# Editing a nanobody against a HIRAN domain-containing protein

The target was a HIRAN domain-containing protein from Sporomusaceae.

Target sequence: MLKSIAMTLSNSLVKHGLPRPQALKRAWAMAKQGQFNAKAVGVTFGLRQTALMRLKKYSKEVITILLVHEPNQYDKNAVAVKVSVNRGRAFTIGYLPKLTASLWGRLVDKQKAAAKIVKITGGNGKNLGINFKLQLVA

Starting nanobody, numbered sequentially like the target: EVQLVESGGGLVQAGGSLGLSCSASGLTFRIYEMGWYRQAPGKQREFVARIYIFGDADYADTVKGRFTISRDNAKNTVYLQMNSLKPEDTAVYYCSSLTVSGRFYWGQGTLVTVSS

Predicted structure:
């Protein structure tokens, strides 16, 4: 599990311009920490911007992030990012990026993944987004 | 089916301490997050504390430093240790859980009364 996560992270880092030695070192450090910074994608679709504006009004402590593996014909690893306020009905705010989902889809299925909100980003003429940490469950 | 059972409620004098527990039964899923909420008469239910499966916890500002949430994953049980209790802590305390499948569950509640 940890080795597989580290190797996939390393390959992603190389794709984004890091030389292989630095990519490996960083990927192993991230995997050992068990926590990863992440952002939801697809946050401008439908009513999601309106939902994010409403979320900004709440304290982070009452916001829960749920990861739901939603395989489909286009991405068998797709992971929906859902949010709930005060244990209310969860709604989809976006998805994990495709490369992130390729790692974390299996982890979600195996009950090895969790998420914790960091902040709602954007505003002042910029699209809103949501930052969170992905956490490995031992 | 999942059932949450709170215990430990009762009457306590201001400045005292009380421990609540909440046991989950009937689970075929791991509990991702557990929490405590409370509702005083005539008021809306409010967040008190939550704990993630990893042990990370969040607290309402009104209870920080006085209340401690913890969990025993082997027993599917969450605890709320309440110290330095005040009359304004009087409420029905509800346990809530979120499973990894995305479902929320609520207990029946346990009454905590803090006398002055």
């Amino acid at each position: 599990m940890l080795k597989s996560i580290a190797m996939t992270l390393s390959n992603s880092l190389v794709k984004h311009g890091l030389p292989r030695p630095q990519a490996l070192k960083r990927a192993w450090a991230m995997a050992k920490q068990g926590q990863f910074n992440a952002k939801a994608v697809g946050v401008t679709f439908g009513l999601r911007q309106t939902a994010l504006m409403r979320l900004k009004k709440y304290s982070k402590e009452v916001i829960t992030i749920l990861l739901v593996h939603e395989p489909n014909q286009y991405d068998k690893n797709a992971v929906a990012v859902k949010v709930s306020v005060n244990r209310g009905r969860a709604f989809t705010i976006g998805y994990l990026p495709k490369l992130t989902a390729s790692l974390w889809g299996r982890l979600v299925d195996k009950q090895k993944a969790a998420a914790k909100i960091v902040k709602i980003t954007g505003g002042n003429g910029k699209n809103l987004g949501i930052n969170f940490k992905l956490q490995l469950v031992a | 089916e999942v059932q949450l059972v709170e215990s430990g409620g009762g009457l306590v004098q201001a400045g005292g301490s009380l421990g609540l527990s909440c046991s989950a039964s009937g689970l075929t899923f791991r509990i991702y997050e557990m929490g405590w909420y409370r509702q005083a008469p005539g008021k809306q239910r409010e967040f008190v504390a939550r704990i993630y499966i990893f042990g990370d916890a969040d607290y309402a500002d009104t209870v920080k430093g006085r209340f401690t949430i913890s969990r025993d994953n082997a027993k599917n049980t969450v605890y709320l240790q309440m110290n330095s209790l005040k009359p304004e802590d009087t409420a029905v305390y509800y346990c809530s859980s979120l499973t990894v499948s995305g479902r929320f569950y609520w207990g029946q509640g346990t009454l905590v009364t803090v006398s002055s």

Every structure and every effect on binding described here came from computation, and none was measured in an experiment.

## Variant 1: F29->S and F54->I

The binder edits F29->S in CDR1 and F54->I in CDR2 were together predicted to boost binding greatly. F29 had made no steady contact with the target, whereas the small, polar S29 formed a hydrogen bond with target Q111. F54 had rested against target A114 and Q135, and I54 kept Q135 while exchanging A114 for Q35. Nearby, binder Y32 gained contact with target A115 and Q135.

Removing two bulky rings may have let these loops settle more closely against the target, but neither edit could be credited separately. Both were carried forward into the working design, the best so far and the basis for the next comparison.

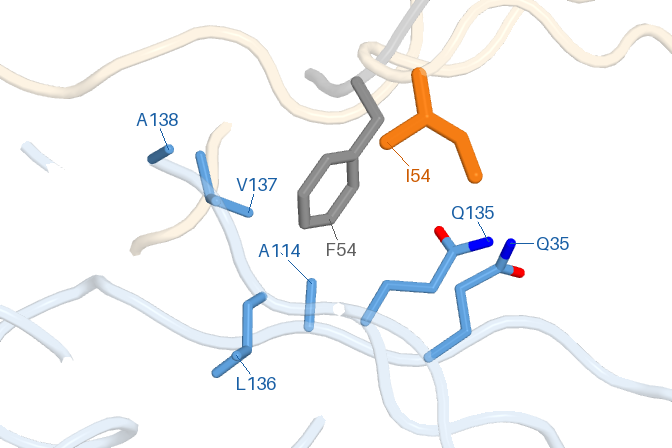
Close-up of F54->I near target Q35, A114, Q135 and V137, with the old side chain in gray, the new one in orange and the target's residues in blue. In every panel, a dashed line is a polar contact in that particular model; the discussion ignores those that don't recur across predictions.

## Variant 2: L98->T

With L98->T in the binder's CDR3, predicted binding was much weaker. L98 had lain against target L66, a pairing of two leucines that can shield both from water. The threonine variant could not be placed reliably on the target, so its contacts were unknown. Threonine is shorter and carries a hydroxyl, and it was probably a poor substitute in this hydrophobic contact. The working design kept L98.

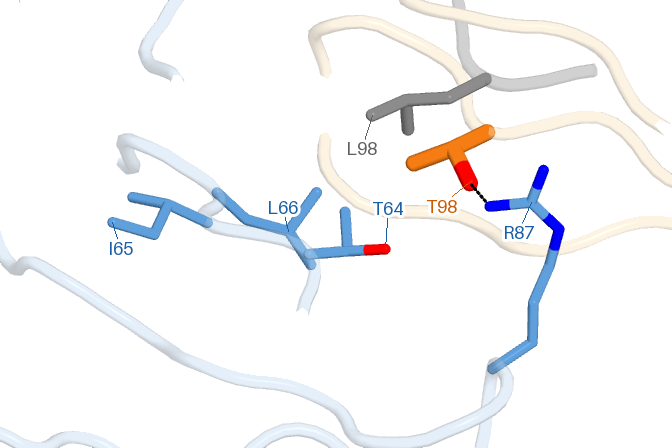
Close-up of L98->T with target T64, I65, L66 and R87.

## Variant 3: Y32->R

Y32->R in CDR1 was predicted to be very harmful. The binder's tyrosine had covered target A114, A115 and Q135, with hydrogen bonds to the A115 backbone and to Q135. With arginine, no trustworthy binding arrangement emerged. Arginine can also donate hydrogen bonds, but a flexible, charged chain likely could not replace a broad ring lying across these target strands. The edit was discarded.

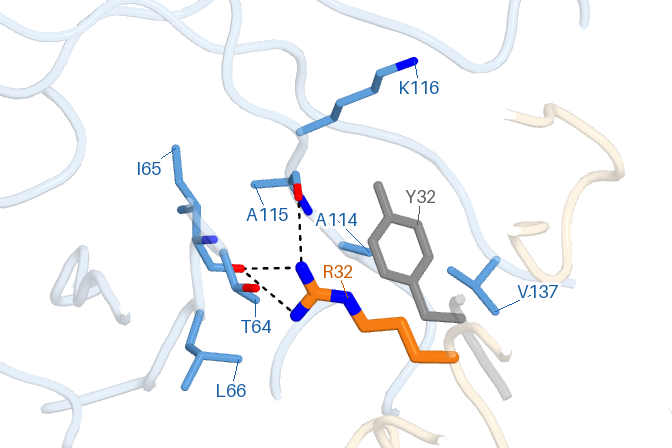
Close-up of Y32->R, with target residues including A114, A115, K116 and V137.

## Variant 4: F104->E

The modelled interaction got far weaker after F104->E in CDR3. The binder's phenylalanine had touched target T64, L66, S84 and R87, and the model gave no dependable placement for the glutamate variant. A negative charge might seem a natural partner for target R87. The result suggested, however, that this spot needed a large nonpolar surface, and that burying a carboxylate beside target L66 was costly. F104 stayed.

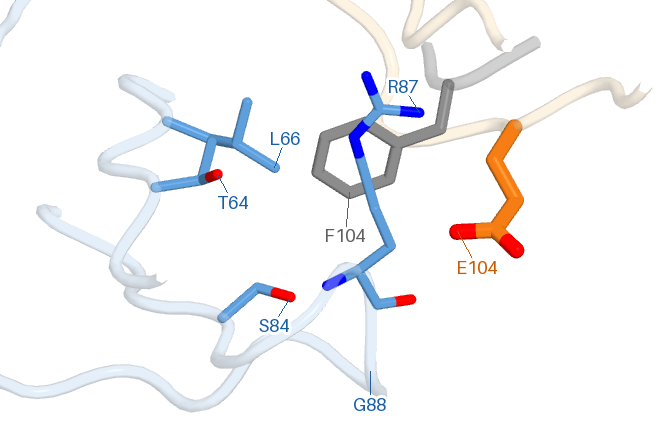
Close-up of F104->E among target T64, L66, S84, R87 and G88.

## Variant 5: T28->Y

T28->Y, in the binder's CDR1, was predicted to diminish binding. Neither the threonine nor the tyrosine made steady contact with the target. Elsewhere, binder D58 gained a salt bridge with target K116, while binder I54 lost contact with target Q135. The larger residue may have shifted the loops indirectly, though the contacts offered no clear explanation. The working design retained T28.

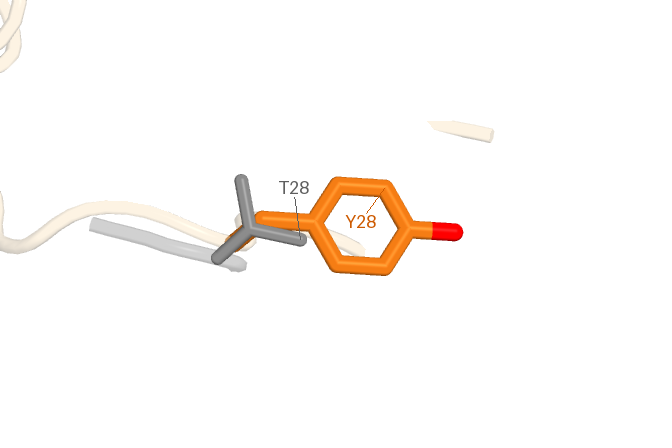
Close-up of T28->Y, with no target residue near enough to be drawn.

## Variant 6: S101->G

Predicted binding was weaker with S101->G in CDR3. Both the serine and the glycine only grazed target Q111. The differences lay elsewhere: binder V100 gained contact with target K112, and binder I54 lost both target Q35 and Q135. Glycine gives a backbone extra freedom, so it may have loosened CDR3 and altered how the whole nanobody sat. The edit was not kept.

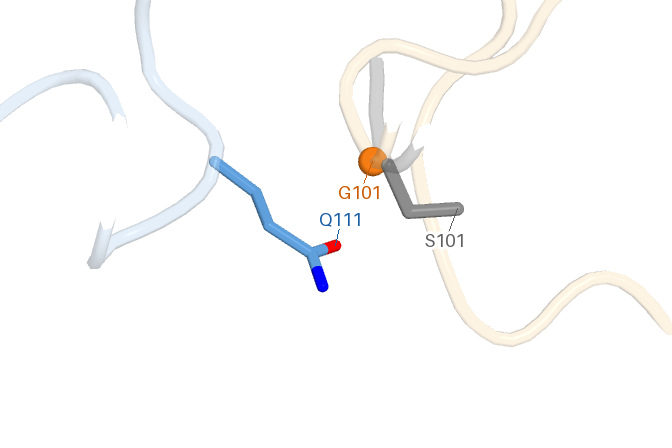
Close-up of S101->G beside target Q111.

## Variant 7: Y59->R and G102->L

Combining Y59->R in CDR2 with G102->L in CDR3 was predicted to diminish binding sharply. Binder Y59 had only brushed target E61, and binder G102 had only brushed target L66. On paper the new residues suited those neighbors, with arginine near an acid and leucine near another leucine. Yet the variant's position on the target was too uncertain to show either pairing.

The leucine may have crowded the interface, or losing the tyrosine may have unsettled the binder. The effects could not be separated, and both edits were dropped.

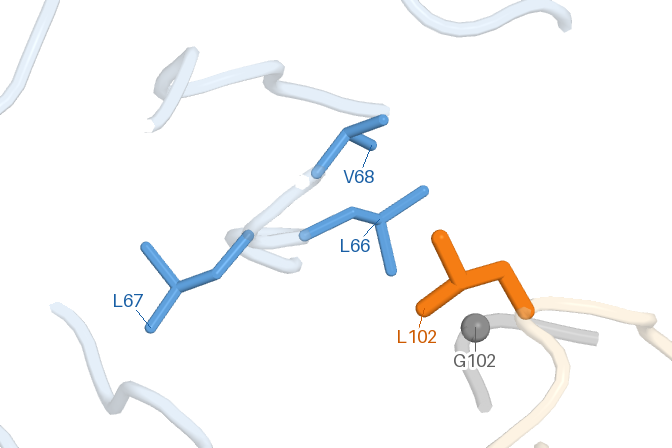
Close-up of G102->L near target L66, L67 and V68.

## Variant 8: D58->N

D58->N in CDR2 was predicted to be helpful. Binder D58 had sat against target E61, putting two negative charges close together. Asparagine, which has nearly the same shape but no charge, kept that contact. Relief of charge repulsion was therefore a plausible reason for the gain.

The improvement came even though binder Y32 lost its hydrogen bond to the target A115 backbone and binder I54 lost contact with target Q35. N58 joined the working design.

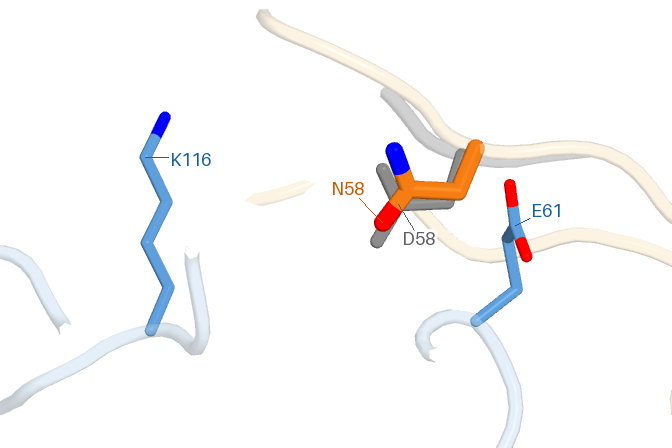
Close-up of D58->N with target E61 and K116.

## Variant 9: V100->G

V100->G in CDR3 was predicted to be harmless, leaving binding about the same. The binder's valine had touched target Q111 and V137, while glycine kept only a faint contact with Q111. Binder Y32 changed partners, leaving target A115 and Q135 to lie against Q111 and form hydrogen bonds with the backbones of Q111 and K112. Binder S101 also lost its contact with target Q111.

The tyrosine's new interactions may have offset these losses. With no net gain, the working design kept V100.

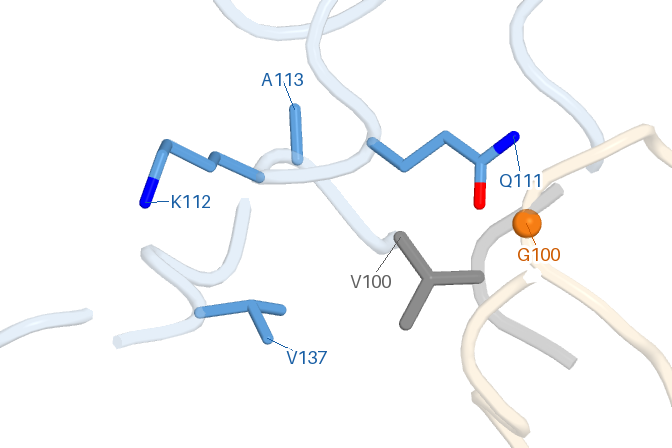
Close-up of V100->G near target Q111, K112, A113 and V137.

## Variant 10: S96->R

After S96->R in CDR3, the modelled interaction got much weaker. The binder's small serine had formed a hydrogen bond with target R87, and the arginine variant had no reliable bound structure. Target R87 was already surrounded by binder side chains, including F104 and the framework residues Y37 and W106. Another arginine there probably brought both crowding and repulsion between positive charges. S96 remained.

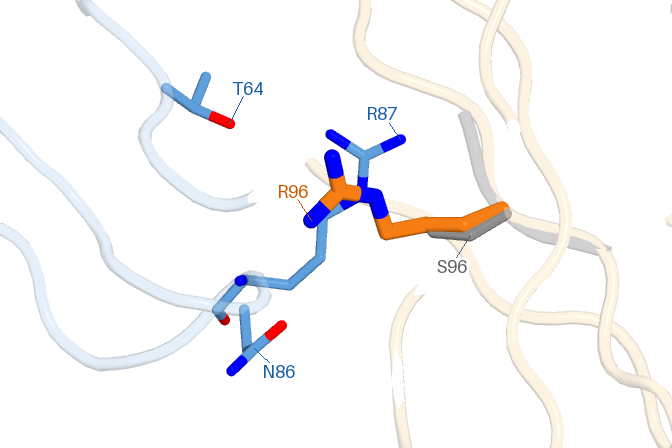
Close-up of S96->R, with the variant laid onto the earlier design's pose, beside target T64, N86 and R87.

## Variant 11: Y32->W

Y32->W in CDR1 was predicted to boost binding. In the working design, binder Y32 had lain across target A114, A115, Q135 and V137, with a hydrogen bond to Q135. Tryptophan covered the same residues, but made its hydrogen bond to the A115 backbone instead.

Alanines have such small side chains that a flat ring can approach the backbone beneath them. The larger tryptophan ring probably covered this patch more fully while still offering a hydrogen bond donor. W32 was carried forward.

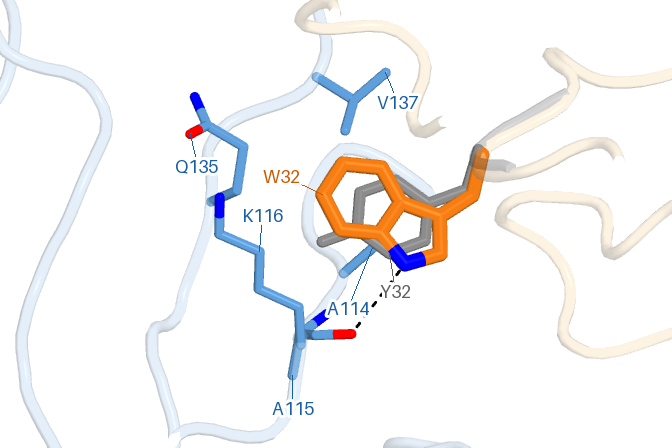
Close-up of Y32->W with target A114, A115, K116, Q135 and V137.

## Variant 12: W32->N

Predicted binding was far weaker with W32->N in CDR1. Of the target residues that the tryptophan had covered, asparagine reached only A114, and the hydrogen bond to the A115 backbone disappeared. Gains elsewhere did not compensate: binder S29 formed a hydrogen bond with target Q111, binder I54 touched target Q35, and binder S96 pressed against target R87.

Taken with the arginine result, this suggested that position 32 needed a broad aromatic face, and that the ability to form hydrogen bonds was not enough. The working design kept W32.

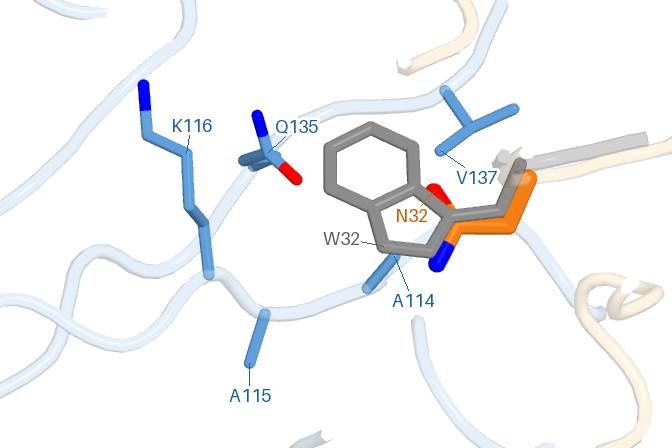
Close-up of W32->N with target A114, A115, K116, Q135 and V137.

## Variant 13: I53->K

I53->K in CDR2 was predicted to be harmful. The binder's isoleucine had made a hydrophobic contact with target V137, whereas lysine found no steady partner. Binder R30 also lost its hydrogen bond to the backbone of target A138. A charged side chain tends to favor water over a valine surface, which may have loosened the binder's hold on this end of the target chain. The edit was set aside.

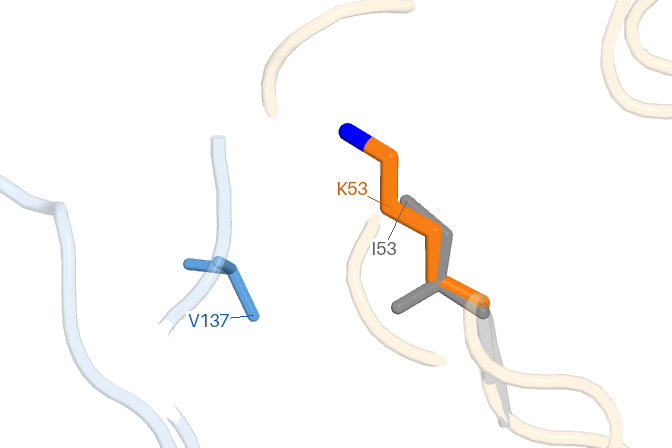
Close-up of I53->K beside target V137.

## Variant 14: N58->S

With N58->S in CDR2, the modelled interaction was essentially unchanged. Serine touched target E61 just as asparagine had. Since two neutral polar residues of different size performed alike, the earlier gain at this binder position probably came from removing the negative charge more than from any special fit of asparagine. N58 stayed in the working design.

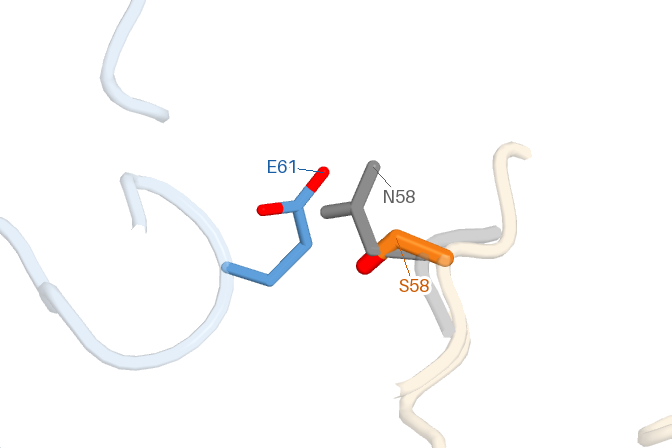
Close-up of N58->S beside target E61.

## Variant 15: S96->T

S96->T in CDR3 was predicted to be harmless but brought no clear gain. Threonine preserved the hydrogen bond to target R87 and also rested against that residue. In addition, binder R30 touched target V137, and binder Y37 formed a hydrogen bond with target N86.

The position apparently had room for an extra methyl group on a small hydroxyl-bearing residue, though the added contacts did not translate into stronger predicted binding. The working design kept S96.

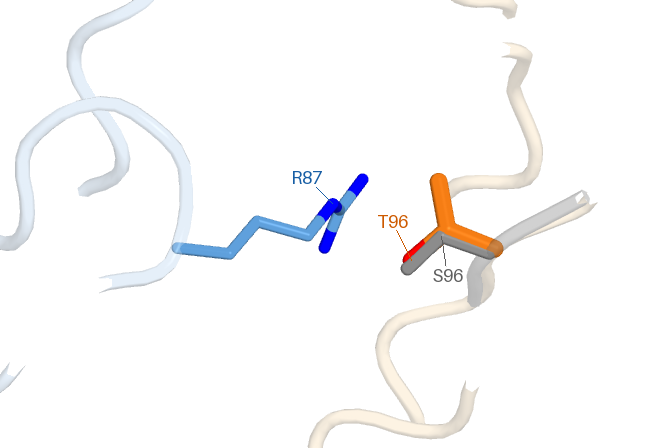
Close-up of S96->T beside target R87.

## Variant 16: S97->D and F104->I

The CDR3 edits S97->D and F104->I were together predicted to be very harmful. Binder S97 had only skimmed target R87, while binder F104 had covered target T64, L66, S84 and R87. The new variant could not be positioned with confidence.

Isoleucine is hydrophobic but lacks the reach and flat face of phenylalanine, and aspartate may have put a charge where the loop could not accommodate it. Either edit, or both, could have caused the loss. Neither was carried forward.

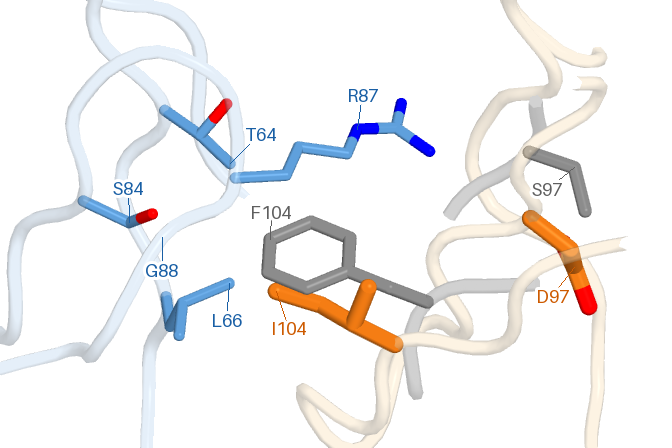
Close-up of F104->I and S97->D with target T64, L66, S84, R87 and G88.

## Variant 17: G102->T

G102->T in CDR3 left predicted binding about where it was. Glycine had made only slight contact with target L66, and threonine rested against it more fully. This binder position could therefore accept a modest side chain, although the extra contact gave no evident benefit. The result did not settle whether the larger leucine had caused the loss in variant 7. G102 was retained.

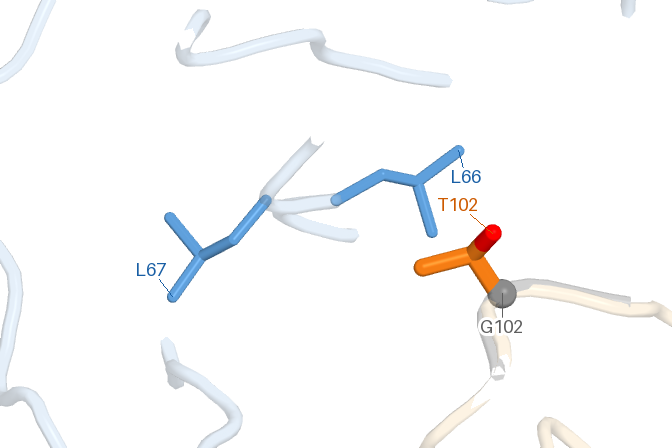
Close-up of G102->T near target L66 and L67.

## Variant 18: S101->A

The edit S101->A in CDR3 was predicted to be harmless, with no real change in binding. Alanine lay against target Q111 as the binder's serine had, so the hydroxyl appeared dispensable. Because glycine had been predicted to diminish binding here, what mattered may have been a small side chain that restrained the backbone. The working design kept S101.

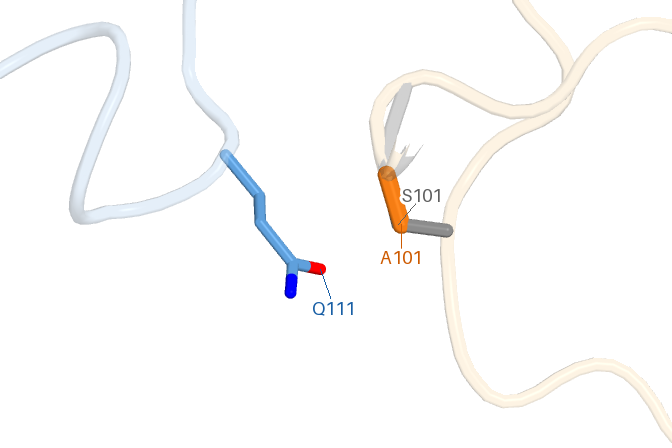
Close-up of S101->A beside target Q111.

## The final design

The best design overall was variant 11, which carried F29->S, Y32->W, F54->I and D58->N. Its predicted binding was much stronger than that of the starting nanobody, and its interface was modelled with confidence.

Final sequence: EVQLVESGGGLVQAGGSLGLSCSASGLTSRIWEMGWYRQAPGKQREFVARIYIIGDANYADTVKGRFTISRDNAKNTVYLQMNSLKPEDTAVYYCSSLTVSGRFYWGQGTLVTVSS

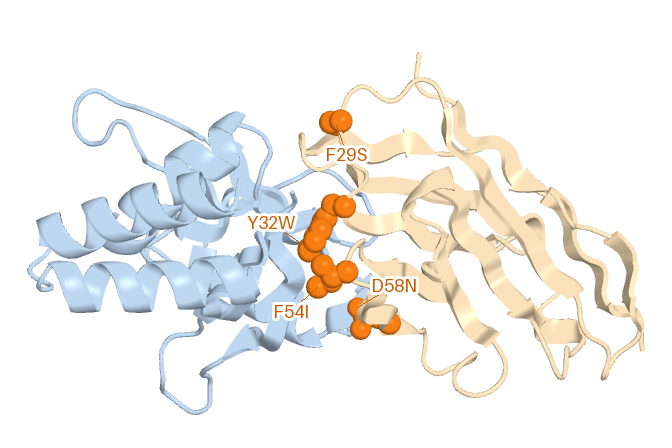
The whole final complex, with the target in pale blue, the binder in pale orange and the side chains that differ from the start as orange spheres.

## What this target wants from a binder

The predictions favored a large aromatic residue at binder position 32, ideally tryptophan, spread over target A114, A115, Q135 and V137. Beside it, they favored hydrophobic I53 against target V137. S29 and I54 were beneficial as a pair. Around target L66, the preferred binder residues were nonpolar L98 and aromatic F104.

Target R87 was best met by a small hydroxyl-bearing residue, serine or threonine, at binder position 96. In the final model it also formed a salt bridge with binder E33 and touched binder Y37 and W106. Near target E61, the predictions favored neutral asparagine or serine at binder position 58. Other binder contacts were never tested by editing, including F47 against target E61 and V62, R50 bonded to the backbones of target K60, E61 and I63, and Y52 and D56 at target K116.

Binder positions 100 to 102 tolerated some small substitutions without a gain, though glycine at 101 was disfavored, as was tyrosine at 28, away from the interface. Above all, the predictions argued against charged or small polar replacements at binder positions 32, 53, 98 and 104, and against like charges next to target E61 or R87.